# Designing a minibinder against GrpE

Target, the protein GrpE from Nitratiruptor sp.: MAEKKRAQEQEKVQEDQKMQNEQNECEEVEKKLQECEEKYLRVHADFENTKKRLEREKIQAIEYSLEKFAQDLLPALDSLDMALAAVSHDNLNAEEAVKELKKGIELTIDQFIKAFNKNGIEVIEIEEGGEFNPHLHEAILQVDDAEKKAGQIVQVIQKGYKYKERILRPAKVSVAKGNE

Starting design, a helical minibinder of 94 residues: GRLAELIEQLRRAAEEAEGYDREQFEFQAEFFRRFDALVDYDDPADRALAIEFLLFLLANLHDEIHYTDDPRARENARRLAADVRRIINELMAQ

The two are predicted to dock like this:
């Protein structure tokens, strides 16, 4: 009776230690899982914060470029204001007023071109009689021209512009029908 | 005047448009209404000036065709561009 009872108690103690060891191992795995989840959430939050910062910086760069371009255009508006002031005085007849307006308009165009060039915008250069290039030009009219071959540019109807390497709008041109 | 039908078509296109498209058609209609009233189409210098302004209108109509989001404004701009080309050719042949 006494030896059998001691053997059963000793076996129960060994089972209790095995159960405790398995609980400890399970708790260690659960702790490591929780630590991994917390690390994942922290990395994910850092990534989302980086995305928000980069988007804000992108918007700010766009706004700064617009502000700079607007500032570079202000001299053209000043030139228009001066031209209007010059012709609003009572001391000009109609012919003199038209001449002064033309000068003011020409100066204003120069100021626009300067502002464009400072900001990477250039006119698409076209030579009359030059070859039509569908990447740079749009033909909107065909005309008779005895001195030009079919498809050669006769006239620039509307100037085209490029921004760095990109076409903002093609130049609109007339092209020769090529009577021969 | 000679441009009366073109001016009416521009006004009708404006009535069918909204926002920027409407403003453009309205401006074009009013500009040509005033210009047509001053032009002597028998005078070669006046004809040449009319052709220049019609070329500007033609270029603007091509911009409208390419950039508008409004299918009716696009369709009207196509019709107007065809009429403008015809008028330019008639004036050049005169």

The site lies mostly on strands of GrpE. It combines the hydrophobic side chains of Ile140 (in a loop), Leu141, Val143 and Ile157 with the polar or charged Glu138, Gln158 and Lys172. The binder meets it with helices 3 and 4. Residues numbered above 100 belong to the target, and the rest are the binder's unless stated otherwise.

Every structure and binding outcome here comes from computation, not experiment. Each variant is built on the best design so far and compared with it, and its swaps carry forward only where stated.

## Variant 1: tyrosine in place of Leu55, tryptophan in place of Ala59, glutamate in place of Tyr67

On helix 3, Leu55 rests on the target's Ile157, Ala59 lies against Gln158, and Tyr67 grazes Leu168 and Arg169. What do two new rings and an acid do here?

Result: The variant is predicted to bind far worse. It has no reliable placement on GrpE, perhaps because the rings crowd a close fit.

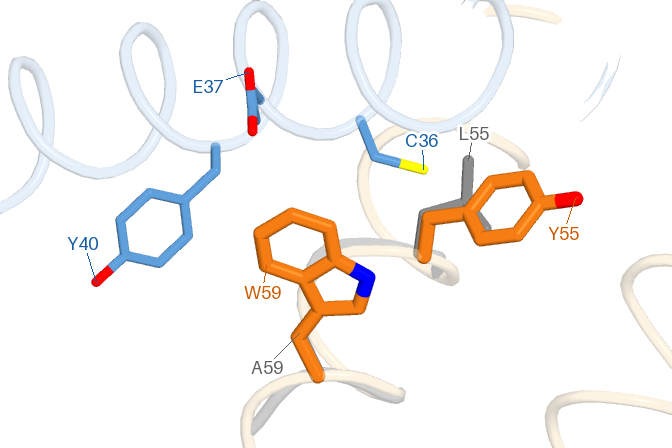
Trp59 and Tyr55 (orange) with the overlaid old side chains (gray), near the target's Cys36, Glu37 and Tyr40 (blue). These views use one predicted model apiece and draw its polar contacts as dashes; the text goes by what most predictions agree on, which may be fewer bonds.

## Variant 2: tryptophan in place of Tyr67, aspartate in place of Arg79

Tyr67 only brushes Leu168 and Arg169, and Arg79 on helix 4 has no lasting target contact. Do a larger ring and a reversed charge matter?

Result: The pair is predicted to be harmless, with no gain. Neither new residue steadily touches GrpE, which probably explains the tolerance.

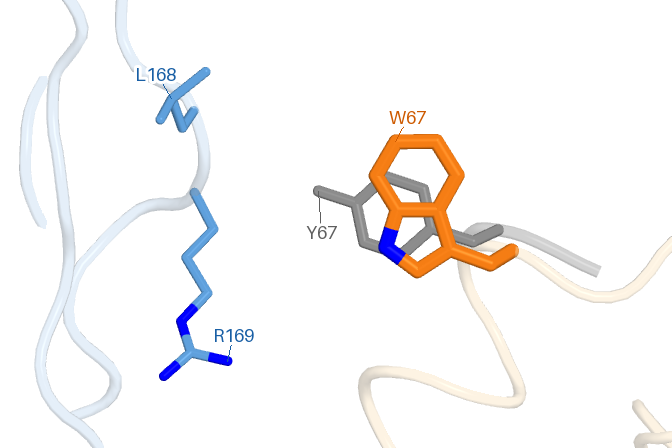
Tryptophan in place of Tyr67, with the target's Leu168 and Arg169.

## Variant 3: phenylalanine in place of Tyr20, tryptophan in place of Tyr67, alanine in place of Leu80

Tyr20 (helix 2) and Leu80 (helix 4) lie outside the interface, and Tyr67 sits at its rim. How does this combination fare?

Result: Predicted binding is about the same. Trp67 skims Leu168 and the binder's Asp63 gains a salt bridge to Arg169, with no evident benefit.

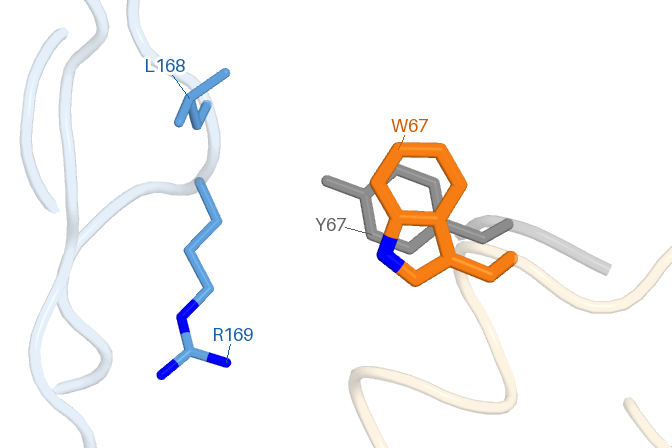
Trp67 shown with the target's Leu168 and Arg169.

## Variant 4: phenylalanine in place of Leu55, tyrosine in place of Leu58, glutamine in place of Ala59

These helix 3 residues lie against Ile157, Ile140 and Gln158, respectively. What happens when all three grow?

Result: Together the swaps are predicted to be very harmful, and no dependable binding position emerges. The added bulk may hold the helix away from the strands.

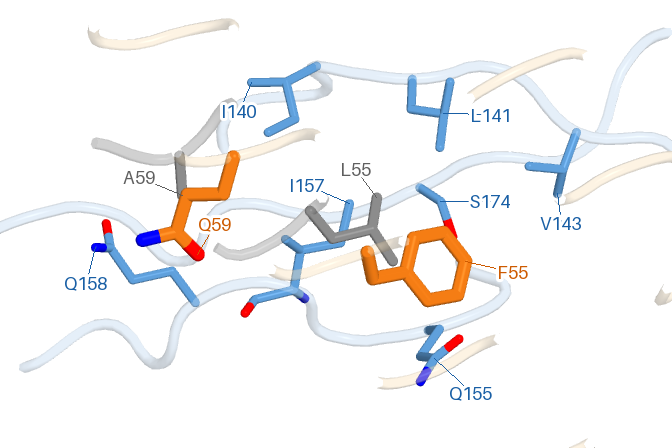
Phe55 and Gln59, with target residues including Ile140, Ile157 and Gln158.

## Variant 5: tryptophan in place of Ala59, tyrosine in place of Asp63, leucine in place of Met92

Ala59 touches Gln158. Asp63, a turn along helix 3, hydrogen-bonds to Gln158 and forms a salt bridge with Lys172, while Met92 on helix 4 covers Val143. How does the site receive two aromatics and a leucine?

Result: Far worse binding is predicted, with the binder's position uncertain. Tyrosine cannot supply the charge that pairs with Lys172, though any of the swaps could contribute.

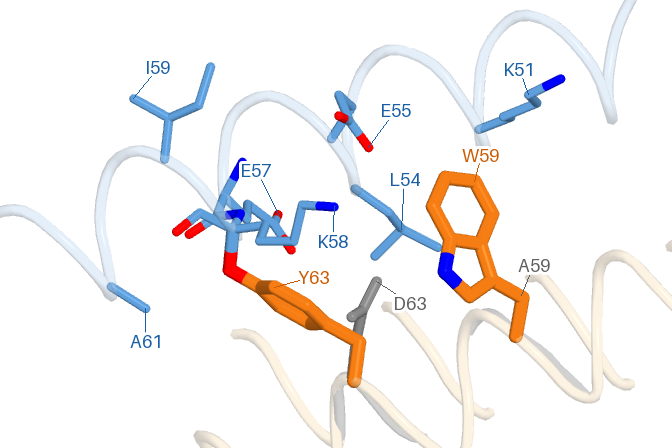
Tyr63 and Trp59, old binder overlaid, near the target's Leu54, Glu55 and Lys58.

## Variant 6: threonine in place of Ala59, tyrosine in place of Asp63

Both old residues meet Gln158, and Asp63 also pairs with Lys172. What does Tyr63 do with a smaller neighbour at 59?

Result: This variant is also predicted to bind far worse and finds no settled placement. Losing the aspartate is a plausible cause, but branched threonine may also fit the helix poorly.

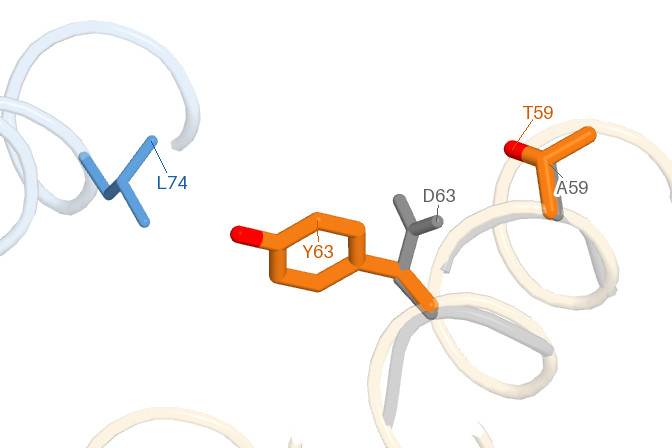
Tyr63 and Thr59, old binder overlaid, near the target's Leu74.

## Variant 7: glutamine in place of Glu64, alanine in place of Arg85

Glu64 on helix 3 has no steady target partner. Arg85 on helix 4 hydrogen-bonds to the Ile140 backbone and leans on Leu141. What follows from removing both charges?

Result: The pair is predicted to be helpful, and both swaps carry forward. Gln64 stays off the target, Ala85 just grazes Leu141, and the binder's Leu58 now reaches Leu141. That hydrophobic contact may outweigh the lost hydrogen bond, although the two swaps' effects cannot be separated.

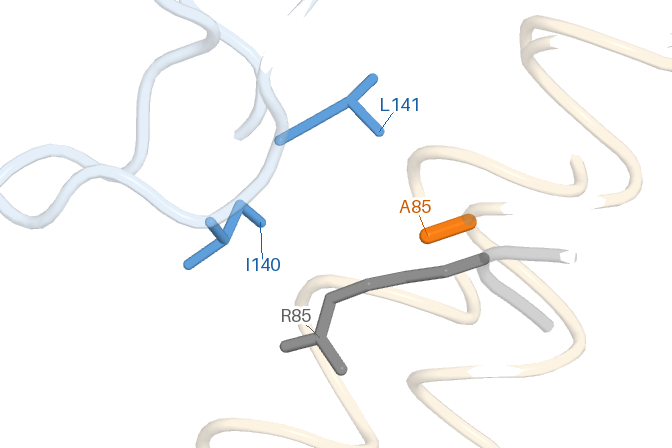
Alanine in place of Arg85, with the target's Ile140 and Leu141.

## Variant 8: valine in place of Leu55, threonine in place of Asp63 and of Ala85

Leu55 contacts Ile157, Asp63 holds Gln158 and Lys172, and Ala85 brushes Leu141. How do three side chains that branch near the backbone perform?

Result: They are predicted to be very harmful, leaving the complex ill defined. Valine's shorter reach and the missing charge at 63 are likely contributors.

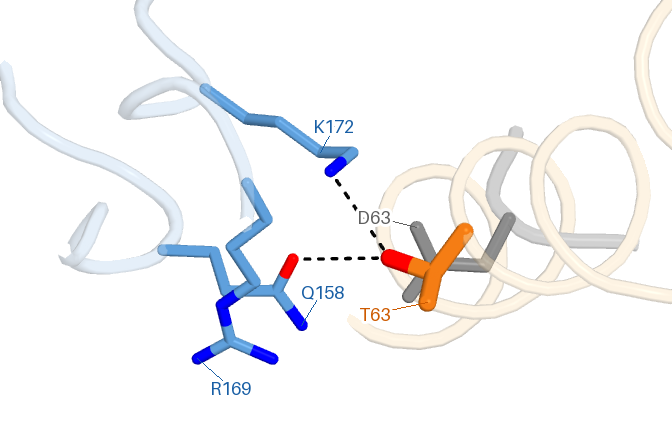
Threonine in place of Asp63, with the target's Gln158, Arg169 and Lys172.

## Variant 9: arginine in place of Glu16, glutamine in place of Asn89

Glu16 on helix 1 is outside the interface, while Asn89 on helix 4 hydrogen-bonds to the Gln142 backbone. What do a charge reversal and a longer amide change?

Result: The swaps are predicted to be harmless but no improvement. Gln89 keeps the backbone bond and reaches Leu141, and the binder's His66 settles against Glu138. Extra contacts need not raise predicted affinity.

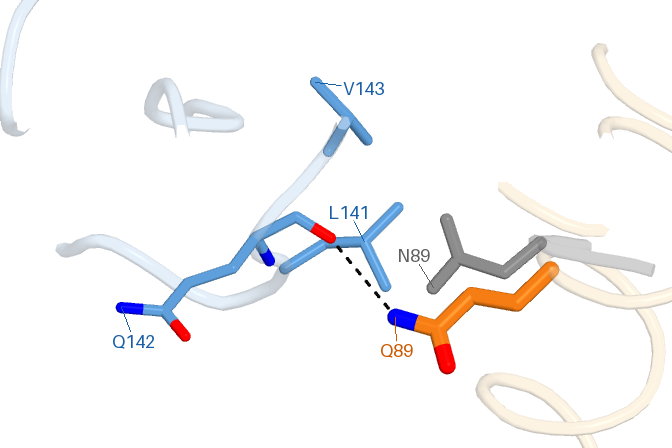
Glutamine in place of Asn89, with the target's Leu141, Gln142 and Val143.

## Variant 10: leucine in place of Ala59, serine in place of His62

Ala59 faces Gln158, and His62, also on helix 3, lies across Ile140 and Lys172. What if one grows while the other shrinks?

Result: The design is predicted to bind worse. Leu59 touches Ile157, Gln158 and Lys172, and Ser62 hydrogen-bonds to Lys172. However, Asp63 loses its bond to Gln158 and Met92 leaves Val143, suggesting that the binder sits differently.

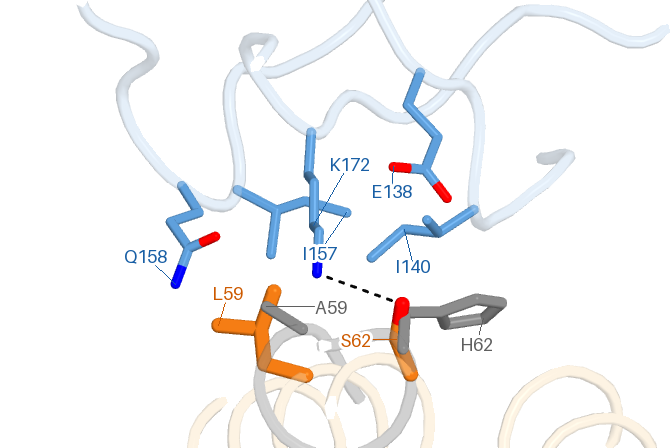
Leu59 and Ser62, with target residues including Ile140, Gln158 and Lys172.

## Variant 11: tyrosine in place of Gln28, isoleucine in place of Ala59, arginine in place of Ala85

Gln28 on helix 2 has no regular target contact, Ala59 touches Gln158, and Ala85 skims Leu141. What comes of enlarging all three?

Result: The set is predicted to be harmful. Ile59 meets Ile157 and Gln158, Arg85 regains its original contacts, and His62 bonds to Glu138. Yet Asp63 again loses its bond to Gln158, so bulk at 59 may disturb that pairing.

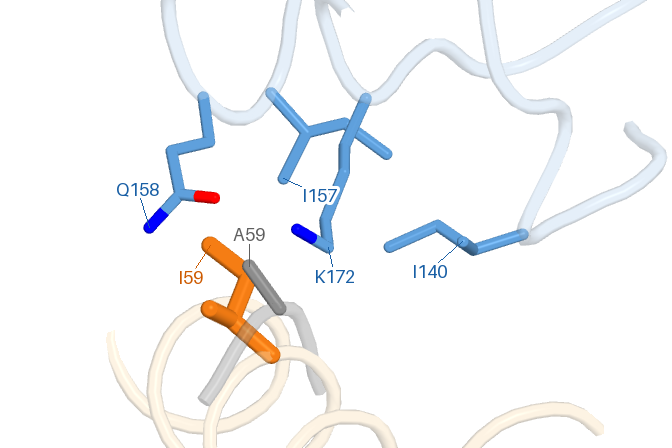
Isoleucine in place of Ala59, with the target's Ile140, Ile157, Gln158 and Lys172.

## Variant 12: isoleucine in place of Leu55, glutamate in place of Leu58, phenylalanine in place of Met92

Leu55 covers Ile157, Leu58 covers Ile140 and Leu141, and Met92 covers Val143. How does this hydrophobic patch respond to new shapes and a charge?

Result: Predicted binding is far worse, with no trustworthy arrangement of the two proteins. Burying glutamate against nonpolar side chains is probably costly, and the other swaps may add to that cost.

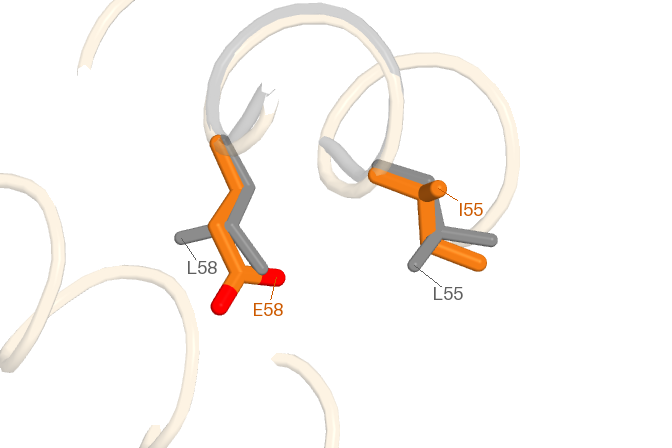
Ile55 and Glu58, with the old binder overlaid on the new pose.

## Variant 13: arginine in place of Ala85, histidine in place of Asn89

On helix 4, Ala85 lightly touches Leu141 and Asn89 bonds to the Gln142 backbone. How does arginine fare beside a histidine?

Result: Little change in binding is predicted. Arg85 recovers its contacts with Ile140 and Leu141, and His89 trades the backbone bond for contact with Leu141, which Leu58 loses. New hydrogen bonds from Glu52 to Gln155 and from His62 to Glu138 may help offset the losses.

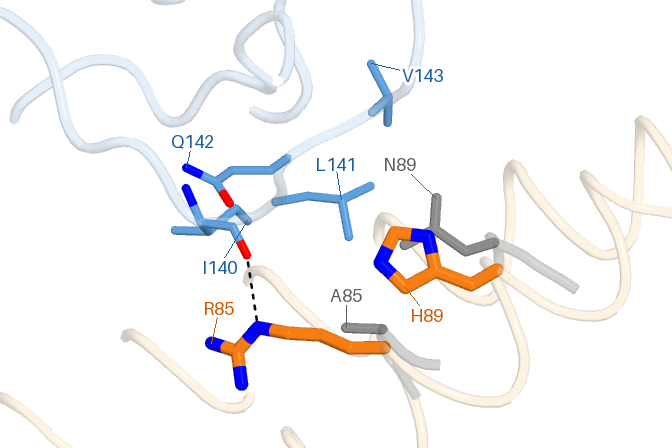
His89 and Arg85, with the target's Ile140, Leu141, Gln142 and Val143.

## Variant 14: aspartate in place of Ala4, glycine in place of Phe27, glutamine in place of Asn89

Ala4 (helix 1) and Phe27 (helix 2) lack steady target contacts, while Asn89 holds the Gln142 backbone. What does the longer amide do in this company?

Result: The variant is predicted to bind slightly better and becomes the best design so far. Of the three new residues only Gln89 engages GrpE, keeping the bond and adding Leu141. Those contacts bring no gain in variant 9, so they do not fully explain this one.

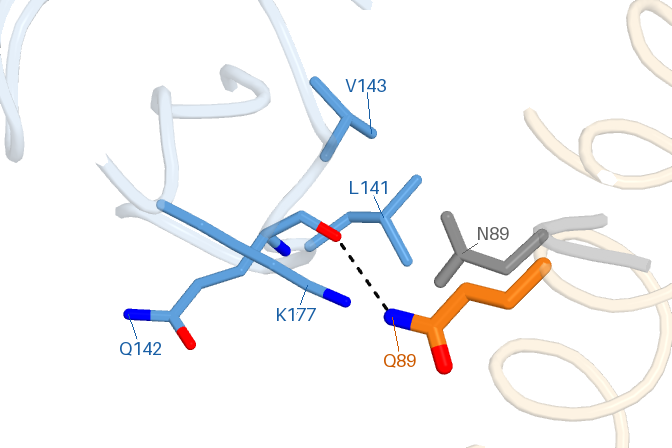
Gln89 with the target's Leu141, Gln142, Val143 and Lys177.

## Variant 15: alanine in place of Asp4, phenylalanine in place of Gly27, arginine in place of Ala85

Asp4 and Gly27 are off the interface, and Ala85 grazes Leu141. What happens when all three return to their starting identities?

Result: The reversal is predicted to be harmful. Arg85 rests on Leu141 without its backbone bond, and Asn60 bonds to Gln158. Gln89 loses Leu141, His62 loses Lys172, and Asp63 loses a salt bridge to Arg169. Arginine may compete with Gln89 for space, though the other swaps could matter too.

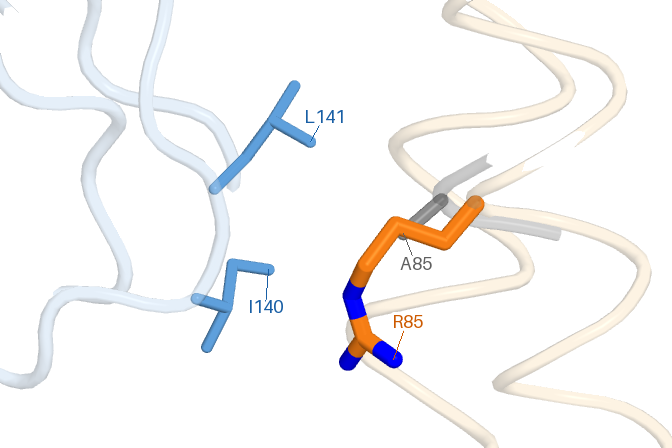
Arginine in place of Ala85, with the target's Ile140 and Leu141.

## Variant 16: glutamate in place of Arg2, proline in place of Phe56, glutamine in place of Arg72

Arg2 (a loop), Phe56 (helix 3) and Arg72 (helix 4) make no sustained contact with GrpE. What is the effect of less positive charge and a proline within a helix?

Result: This design is predicted to bind better, and all three swaps are kept. None of the new residues steadily touches the target, and Asp63 loses its salt bridge to Arg169, so the contacts do not explain the gain. Altered overall charge or a change in helix shape is possible.

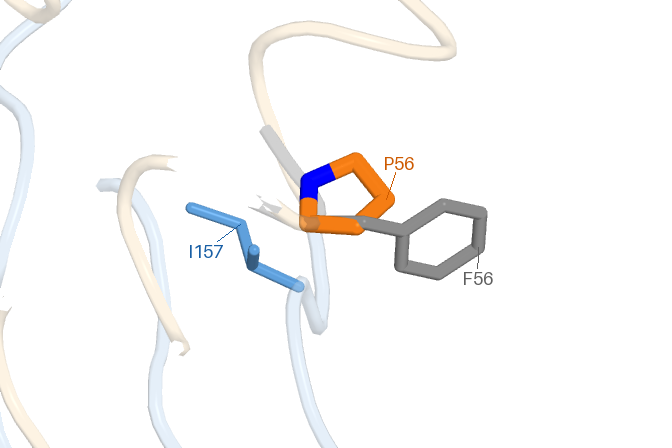
Proline in place of Phe56, with the target's Ile157.

## Variant 17: tryptophan in place of Tyr67, lysine in place of Met92

Tyr67 brushes Leu168 and Arg169, and Met92 sits on Val143. How do a larger ring and a charged chain compare?

Result: Worse binding is predicted. Trp67 has no steady partner, and Lys92 hardly reaches Val143. His66 and Gln89 lose their packing against Glu138 and Leu141, although Asn60 bonds to Gln158 and Asp63 regains Arg169. Since Trp67 appears harmless in earlier variants, lysine beside a nonpolar valine is the likelier cause.

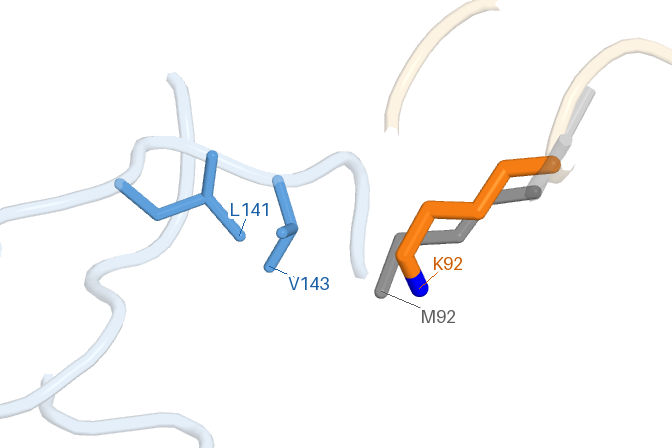
Lysine in place of Met92, with the target's Leu141 and Val143.

## Variant 18: methionine in place of Leu58, glutamine in place of Ala59 and of His62

Leu58 meets Ile140 and Leu141, Ala59 meets Gln158, and His62 meets Ile140 and Lys172. What do three flexible chains do here?

Result: The combination is predicted to be very harmful, with no convincing placement. Flexible chains may fail to reproduce the snug fit of the originals.

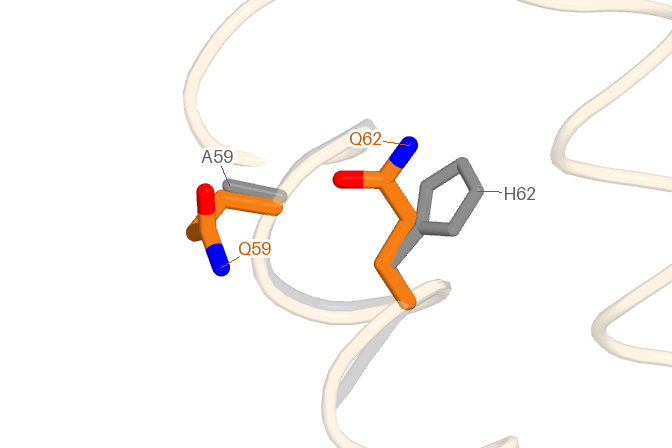
Gln59 and Gln62, with the old binder overlaid on the new pose.

## Variant 19: tyrosine in place of His62 and of Asp63, threonine in place of His66

Along helix 3, His62 touches Ile140 and Lys172, Asp63 holds Gln158 and Lys172, and His66 lies against Glu138 and hydrogen-bonds to it. How do hydroxyl-bearing side chains serve here?

Result: The variant is predicted to bind far worse, and its position is unresolved. The swaps probably dismantle the polar network, with no single one identifiable as the cause.

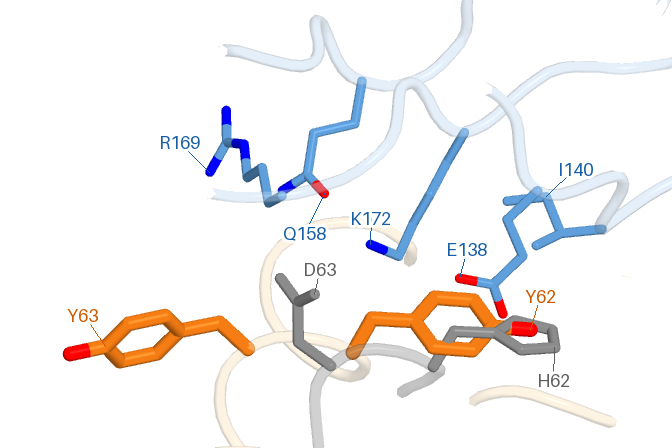
Tyr62 and Tyr63, with target residues including Glu138, Gln158 and Lys172.

## The final design

The best design overall is variant 16, which also carries the swaps of variants 7 and 14: GELDELIEQLRRAAEEAEGYDREQFEGQAEFFRRFDALVDYDDPADRALAIEFLLPLLANLHDQIHYTDDPQARENARRLAADVARIIQELMAQ

It is predicted to bind far better than the starting design, with moderate confidence in the modelled interface.

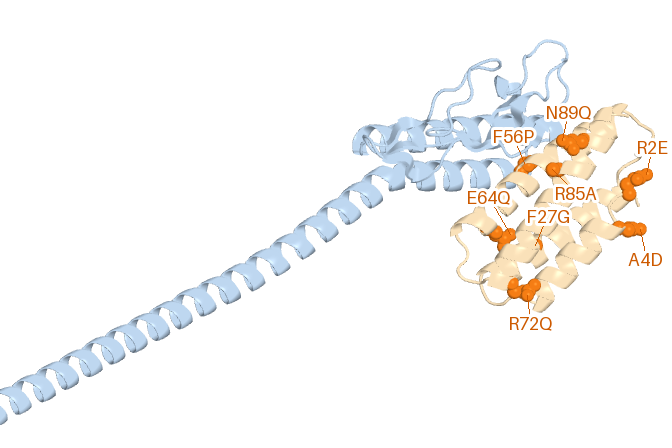
The final complex, with GrpE pale blue, the binder pale orange and side chains that differ from the start as orange spheres.

## What GrpE wants from a binder

The predictions favor keeping the binding face of helix 3 intact. Leu55 and Leu58 supply hydrophobic cover for the target's Ile157, Ile140 and Leu141, and a small alanine at 59 fits against Gln158. The His62 ring spans Ile140 and Lys172, acidic Asp63 pairs with Gln158 and Lys172, and His66 hydrogen-bonds to Glu138.

On helix 4, they favor an amide at 89 for the Gln142 backbone and nonpolar methionine at 92 for Val143. Alanine seems preferable at 85, since variants restoring arginine are predicted to be no better or worse. Positions off the interface also deserve attention, because every predicted gain includes a swap there.

Swaps always come in groups here, so lessons about single positions are inferences. With that caution, the predictions argue against enlarging Ala59, replacing Leu55, Leu58, His62 or Asp63, and putting a charge at 58 or 92, where the target is hydrophobic.